Side-chain changes in a minibinder against a Klenkia protein

The target was a histidine kinase-like ATPase domain-containing protein from Klenkia.

Target sequence: MAEHTTAWQQHHPPEARPLWHWAPTGLADLPRIRRDLRDRISEHRTDGRPAVADPDMFVLAVDELMSNALRHGRTPVEVDIGRTDDAWLLTVCDRAVEDPPRPALDRDPAEGGMGLGLVAHAALGEGWYASDAGKHVWVLLP

Starting binder, the first baseline: MKLSLKTLEEMEKENSKRYKKVIKELRKKLSTSEVKLVEEPFNESRKLAKKVFKRAIKEKEKELQ

The predicted pose of the binder on its target:
Amino acid sequence: MAEHTTAWQQHHPPEARPLWHWAPTGLADLPRIRRDLRDRISEHRTDGRPAVADPDMFVLAVDELMSNALRHGRTPVEVDIGRTDDAWLLTVCDRAVEDPPRPALDRDPAEGGMGLGLVAHAALGEGWYASDAGKHVWVLLP
Amino acid sequence: MKLSLKTLEEMEKENSKRYKKVIKELRKKLSTSEVKLVEEPFNESRKLAKKVFKRAIKEKEKELQ
């Protein structure tokens, strides 16, 4: 797959209504944010049913993008979840505009970066873009 | 799914090694006390990924039956 063998493409995500936001300062924030995220997605309903079909994949995607930014990017790091008609938009922003995202999707799976590879496999789309606020990496999930 | 069963199995195995690699790299950049604050949060991340990988493998095995 092109997503497995190359870096994620530079392009903008679809527009989404903003819902949730976090500004982690380090990896020690992951448990709190994972817990808050799980609570929020479990409470979000459409027609009395959970709107998020795969909570573990959703949390994994947030966790992978957020941890990647915290380990390789520059602070401040911001995490935003938005909603479109049929999908969830996850966006993580950091200040590393000069250092485009380099997920391990273009490497042999045995070499590492495997969580982002699985997320990209499940995603409806993914990419990155730059703005005055920084580098934005995004994933669109069903 | 786009990934083969073999690829998923290889990825899950490599994810099990990922924790050690990340902690080793963090020790190059962070103090010992800083690394200790993140060891368990990152191990929790590894366990989540393992759970999702194992589920994806099981689903792929059912697909191939």

All structures and binding outcomes described here were predicted by computation, and none was measured in an assay.

1. The first design, p.Leu48Met + p.Ala49Tyr + p.Ala56Val, altered the binder's second helix. Leu48 had rested against target Asp56, Val59 and Leu60, while Ala49 grazed target Leu60 and Glu64, and Ala56 grazed target Leu118. Once these changes were in the sequence, predicted affinity was lower, and the baseline stood. Tyr49 hydrogen-bonded to target Glu64, which lost its salt bridge to binder Arg18. Together, the new side chains may have crowded the interface.

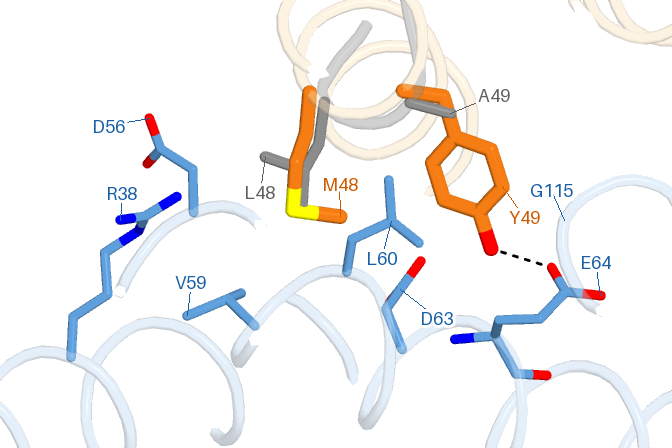
The changes p.Leu48Met + p.Ala49Tyr near target Leu60, Asp63 and Glu64, with old side chains gray, new ones orange and target residues blue. Throughout, dashed lines are the polar contacts of just the one model drawn; only those that persist from model to model count as bonds in the text.

2. Next came p.Lys2Trp + p.Met11Val + p.Ala49Tyr. Lys2, in the binder's opening loop, had touched target His121; Met11, in the first helix, had met target Met114 and Gly117; and Ala49 had grazed target Leu60 and Glu64. When these changes entered the baseline, modelled binding was weakened, and they were dropped. The binder shifted, Val11 held no stable contact, and Tyr49 lay against target Met114, Gly115 and Leu118. Both Tyr49 designs fared worse, suggesting limited room, although neither isolated that change.

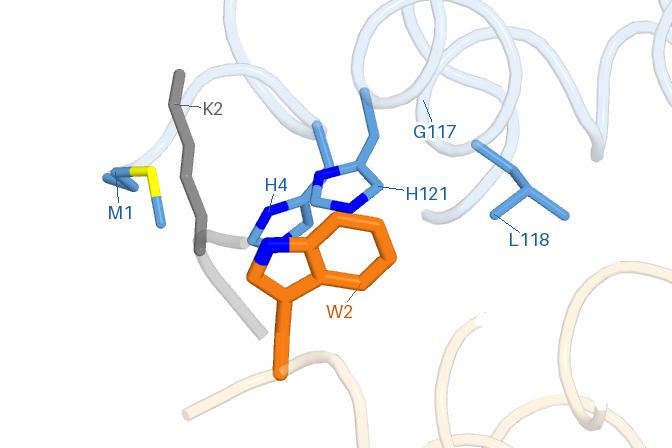
The change p.Lys2Trp near target His4, Leu118 and His121, with the old binder superimposed on the new pose.

3. The change p.Met1Phe replaced a loop residue that had only brushed target His121. With this variant, the binder was predicted to bind as before, and the baseline stayed. The ring reached target Leu118, His121 and Ala122, but contacts from a presumably mobile chain end may have been worth little.

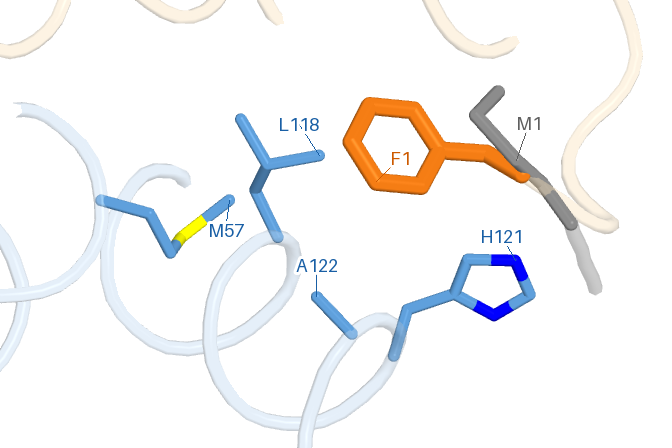
The change p.Met1Phe near target Leu118, His121 and Ala122.

4. The combination p.Met11Tyr + p.Arg55Gly + p.Ala56Gly involved both helices. Met11 had contacted target Met114 and Gly117, Arg55 had formed salt bridges with target Asp54 and Asp56, and Ala56 had grazed target Leu118. Against the target, this form was predicted to perform far worse than the baseline and was discarded. No reliable binding arrangement emerged. Adjacent glycines could have destabilized the second helix, though removing the arginine or adding the bulky tyrosine could also have mattered.

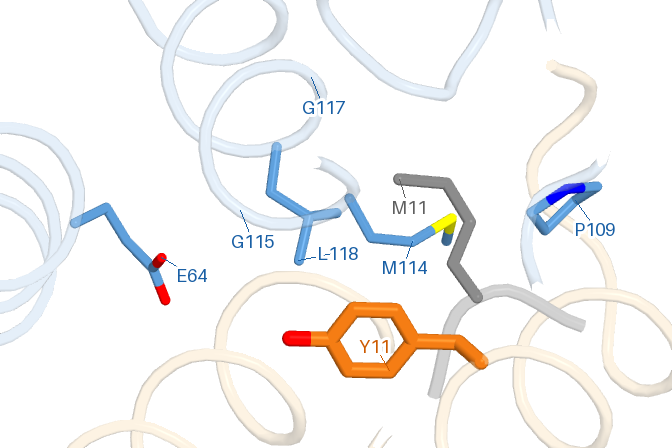
The change p.Met11Tyr near target Met114, Gly117 and Leu118.

5. The change p.Val52Leu lengthened a second-helix side chain nestled against target Asp56, Met57, Leu60 and Leu118. Once it was in the sequence, predicted affinity was higher, and this design became the baseline. Leu52 kept those partners except target Leu118, while salt bridges from binder Arg18 to target Glu64 and binder Arg55 to target Asp56 disappeared. The contacts alone did not explain the gain; leucine perhaps filled the largely hydrophobic site better.

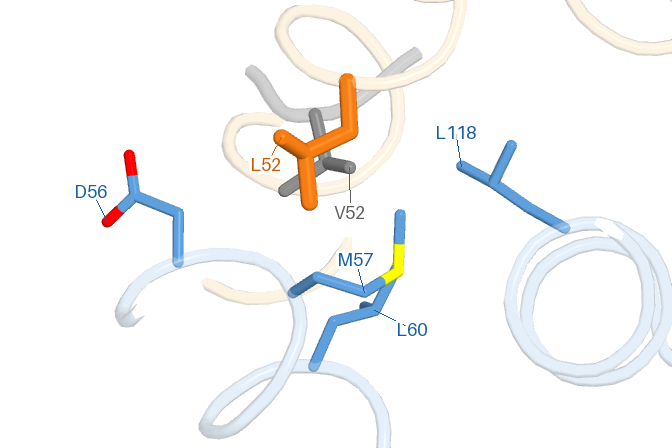
The change p.Val52Leu among target Asp56, Met57, Leu60 and Leu118.

6. In the first helix, p.Met11Leu replaced the side chain lying against target Met114 and Gly117. When it was introduced, computed binding was essentially unchanged, and methionine was retained. Leu11 touched target His4 instead, while target Met114 exchanged binder Arg18 and Phe53 for binder Tyr19 and Phe42, which may have compensated.

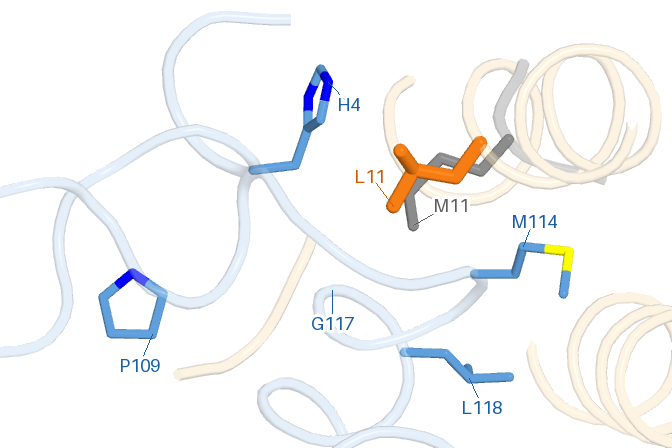
The change p.Met11Leu near target His4, Met114 and Gly117.

7. The change p.Leu52Asn put an amide where leucine had met target Asp56, Met57 and Leu60. With this variant, the binder was expected to bind far more loosely, so leucine stayed. The binder could no longer be placed with confidence. Asparagine is close to leucine in size but costly to bury, which suggested that this site needed a nonpolar side chain.

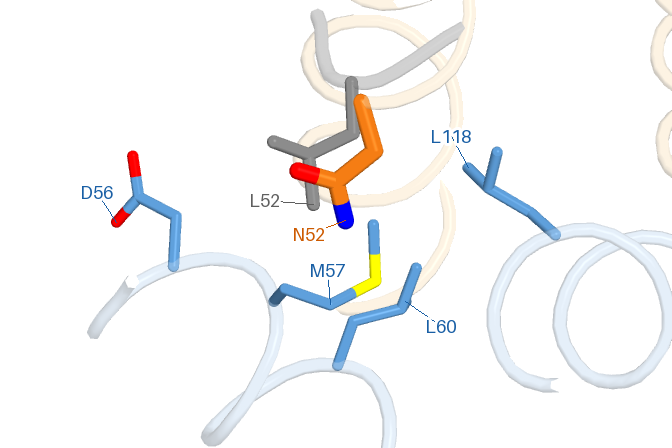
The change p.Leu52Asn, overlaid on the earlier design's pose, near target Asp56, Met57 and Leu60.

8. The pair p.Leu3Glu + p.Leu52Asn combined that substitution with a loop change. Leu3 had touched target Glu3, His4 and His121, with a backbone hydrogen bond to the last. This form performed far worse than the baseline in the prediction and was set aside. Again no dependable pose emerged. Asn52 could have accounted for the loss alone, leaving the loop change's effect unknown.

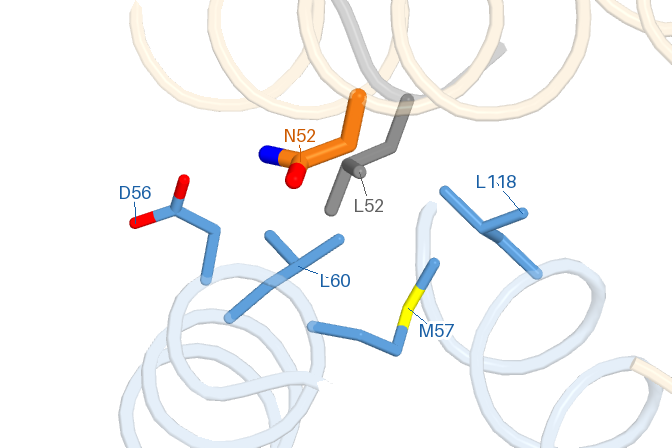
The change p.Leu52Asn beside target Met57, Leu60 and Leu118.

9. Early in the first helix, p.Thr7His replaced a residue that had hydrogen-bonded to target Glu3 and touched target His4. With histidine in the sequence, predicted affinity was about the same, and the baseline stood. His7 kept only the contact with target His4, so the threonine's hydrogen bond appeared dispensable.

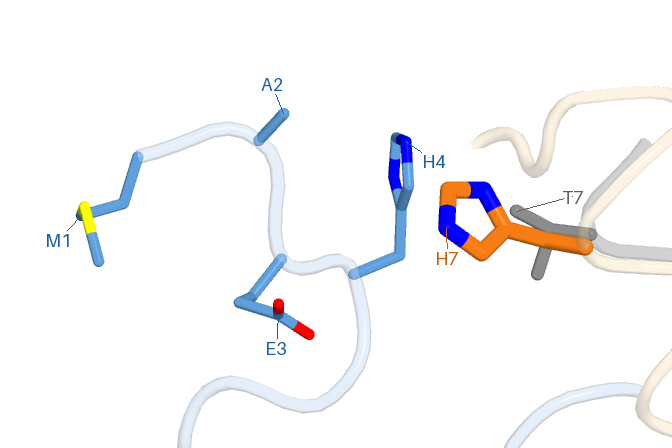
The change p.Thr7His near target Glu3 and His4.

10. Also in that helix, p.Leu8Ile + p.Tyr19Glu altered a leucine resting on target His121 and a tyrosine hydrogen-bonded to target Glu64. When the pair entered the baseline, modelled binding was greatly weakened, and neither change was kept. Neither new residue maintained a target contact. Glu19 may have been repelled by target Glu64, and the beta-branched Ile8 may have fitted poorly, but their effects could not be separated.

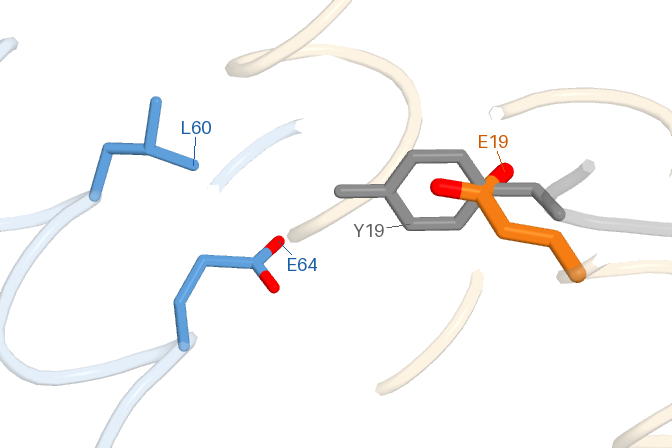
The change p.Tyr19Glu near target Leu60 and Glu64.

11. The pair p.Glu10Arg + p.Arg18Glu reversed two first-helix charges. Glu10 had skimmed target Met1, while Arg18 in this baseline had lain against target Pro109, Ala110 and Met114, hydrogen-bonding to the proline's backbone. With both changes, the binder was predicted to bind more tightly and became the baseline. Arg10 merely brushed target Asp106, whereas Glu18 settled along target Gly112, Gly113 and Met114, hydrogen-bonding to the backbone of the latter two. Exposed backbone amides in a glycine-rich loop plausibly suited a carboxylate, although neither change was tested alone.

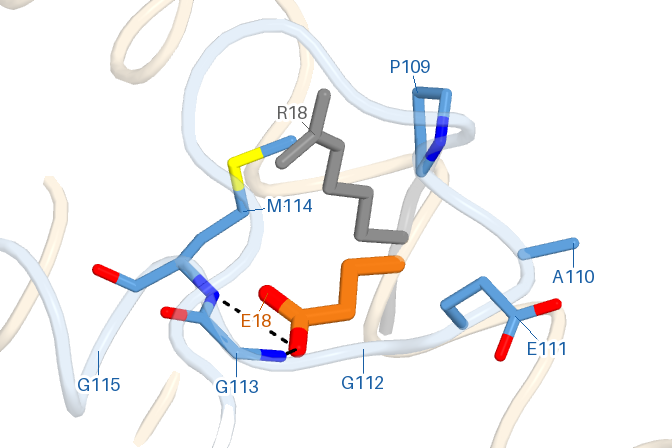
The change p.Arg18Glu beside target Gly112, Gly113 and Met114.

12. The next design carried p.Glu18Asp + p.Leu26Phe + p.Phe53Lys. Glu18 had held the target's glycine-rich loop, first-helix Leu26 had touched target Leu27, and second-helix Phe53 had covered target Met114 and Leu118. Against the target, this form was computed to perform far worse than the baseline and was rejected. Its placement was uncertain. Possible causes included aspartate's shorter reach, the bulk of Phe26 and a charged lysine facing a hydrophobic patch.

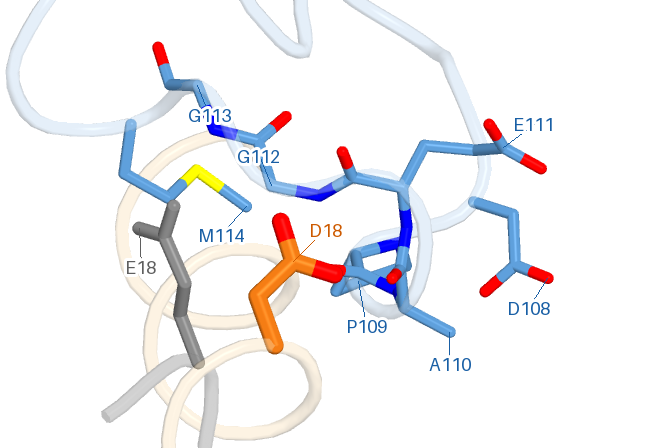
The change p.Glu18Asp, overlaid on the earlier design's pose, near target Gly112, Gly113 and Met114.

13. The change p.Met1His replaced the binder's first residue, which by then lay against target Ala120. Once it was in the sequence, expected affinity was essentially unchanged, and methionine stayed. His1 scarcely reached target His121, but binder Lys2 gained a hydrogen bond to the backbone of target Ala120, perhaps offsetting the lost packing.

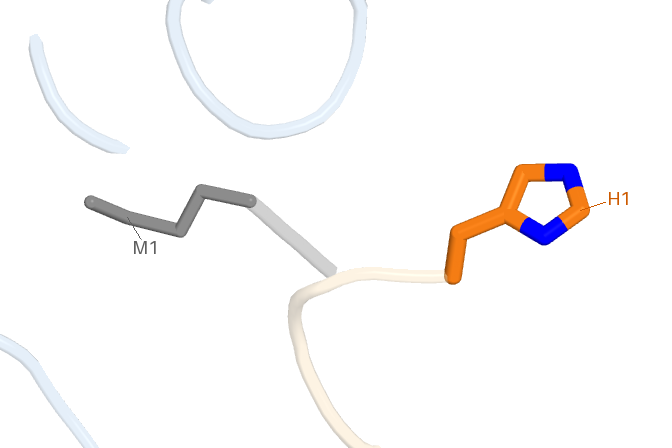
The change p.Met1His, with the old binder superimposed on the new pose and no target residue near enough to draw.

14. The pair p.Glu18Arg + p.Leu52Val restored two starting residues. Glu18 had engaged target Gly112 through Met114, and Leu52 had met target Asp56, Met57 and Leu60. When both reversions were introduced, predicted binding was weakened, and the baseline held. Arg18 formed a salt bridge with target Glu64 but sat near the like-charged target Arg71, and binder Leu8, Leu26 and Phe42 lost contacts. Repulsion may have contributed, though valine had already fared worse than leucine at position 52.

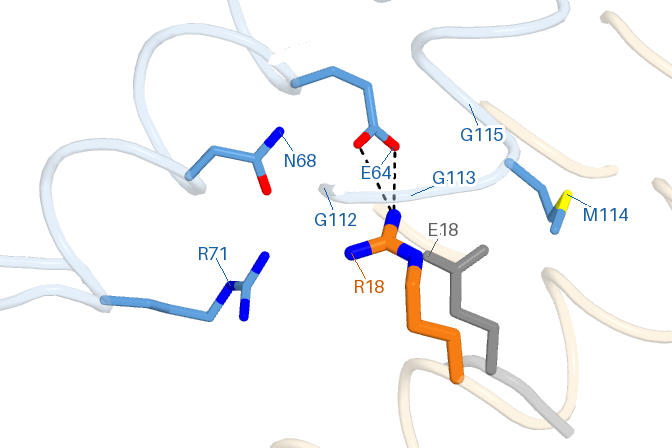
The change p.Glu18Arg near target Glu64, Arg71 and Met114.

15. The combination p.Asn15Ser + p.Pro41Ile + p.Ser45Ile spanned both helices. Asn15 had lacked a lasting contact, Pro41 had touched target Pro31 and made a backbone hydrogen bond to target Arg34, and Ser45 had hydrogen-bonded to target Arg34 and Asp63. With these changes, the binder was predicted to bind more tightly and became the baseline. Ser15 met target Met114, Ile41 lay against target Pro31 and Arg34, and Ile45 against target Asp63. Binder Leu37 also gained target Ala28 and Pro31. Broader packing, perhaps helped by removing a helical proline, seemed to outweigh the lost hydrogen bonds, but no single change could be credited.

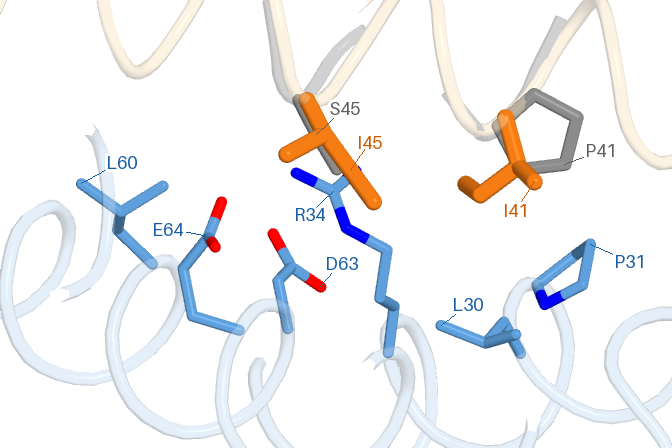
The changes p.Pro41Ile + p.Ser45Ile near target Pro31, Arg34 and Asp63.

16. The change p.Met1His recurred in this baseline, where Met1 had touched target Thr6 and Ala120 and shared a backbone hydrogen bond with target His121. The histidine form was predicted to perform on a par with the baseline and was not kept. His1 retained a backbone bond to target His121 and hydrogen-bonded to target Glu126, apparently an even trade.

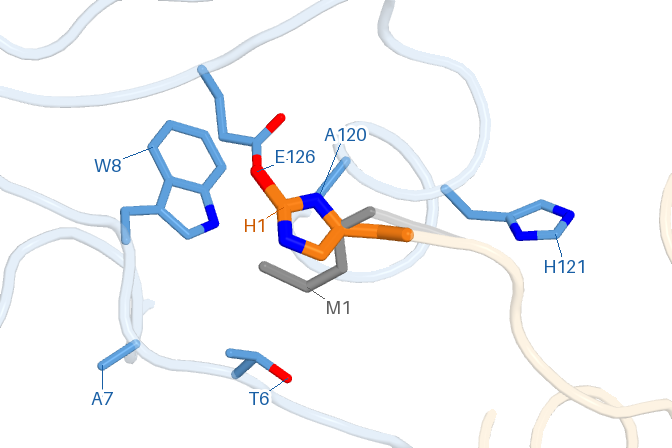
The change p.Met1His near target Thr6, His121 and Glu126.

17. In p.Leu3Tyr + p.Glu18Phe + p.Ile45Gly, the outgoing residues had contacted target His121, target Gly113 and Met114, and target Asp63, respectively. Once these changes were in the sequence, computed affinity was far lower, and they were discarded. Tyr3 added contacts, but Phe18 touched only target Gly112, and Gly45 hardly reached the target. A ring ill suited to the target loop and a helix-loosening glycine were both plausible causes.

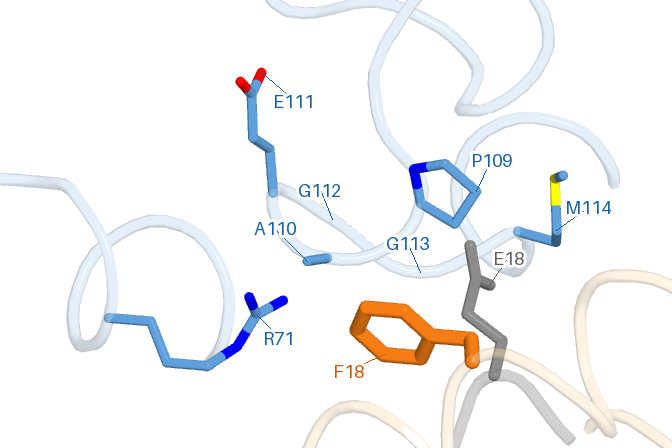
The change p.Glu18Phe near target Gly112, Gly113 and Met114.

18. The pair p.Met11Leu + p.Glu18Gln altered two neighbors of target Met114. Met11 had also touched target Gly117, while Glu18 had touched target Gly113 and hydrogen-bonded to the target Met114 backbone. When the pair was introduced, predicted binding was essentially unchanged, and the baseline remained. Leu11 kept target Gly117, and Gln18 touched target Met114 without the hydrogen bond. Neither that bond nor the negative charge seemed essential, perhaps because binder Tyr19 and Val22 now also met target Met114.

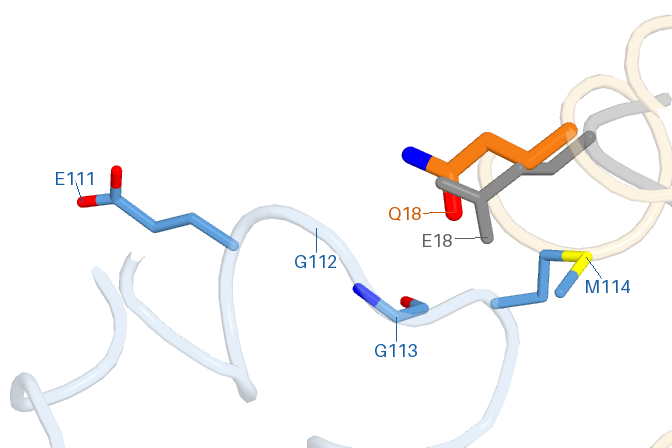
The change p.Glu18Gln beside target Gly113 and Met114.

The best overall was design 15, which carried p.Glu10Arg + p.Asn15Ser + p.Arg18Glu + p.Pro41Ile + p.Ser45Ile + p.Val52Leu. Its interface was modelled with confidence, and its predicted binding was far better than that of the starting binder.

Final sequence: MKLSLKTLERMEKESSKEYKKVIKELRKKLSTSEVKLVEEIFNEIRKLAKKLFKRAIKEKEKELQ

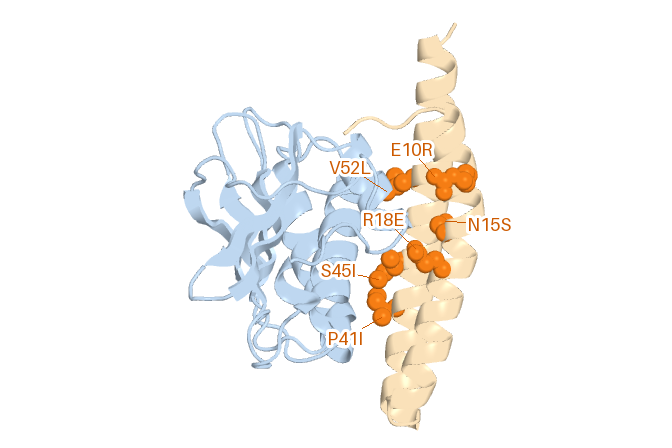
The whole final complex, with the target pale blue, the binder pale orange and side chains that differ from the start as orange spheres.

The predictions favored a largely hydrophobic face on the binder's second helix. The clearest evidence was at position 52, facing target Met57 and Leu60, where leucine surpassed valine and far surpassed asparagine. Binder Leu48, a small Ala49 and Phe53 surrounded it, while Ile41 and Ile45, favored jointly with Ser15, extended the face toward target Pro31 and Asp63. At its edge, binder Lys51 and Arg55 paired with target Asp56 and Asp54.

On the first helix, the predictions favored glutamate at position 18 against the target's glycine-rich loop, introduced alongside Arg10, with glutamine tolerated. Methionine or leucine served at position 11, and the best design retained Leu8 against target His121 and Tyr19 against target Glu64. Binder positions 1 and 7 tolerated the changes tried. Above all, the predictions argued against polar asparagine at position 52. On the weaker evidence of combined changes, they also disfavored glycines in the second helix, tyrosine at 49, lysine at 53, glutamate at 19, and arginine, aspartate or phenylalanine at 18.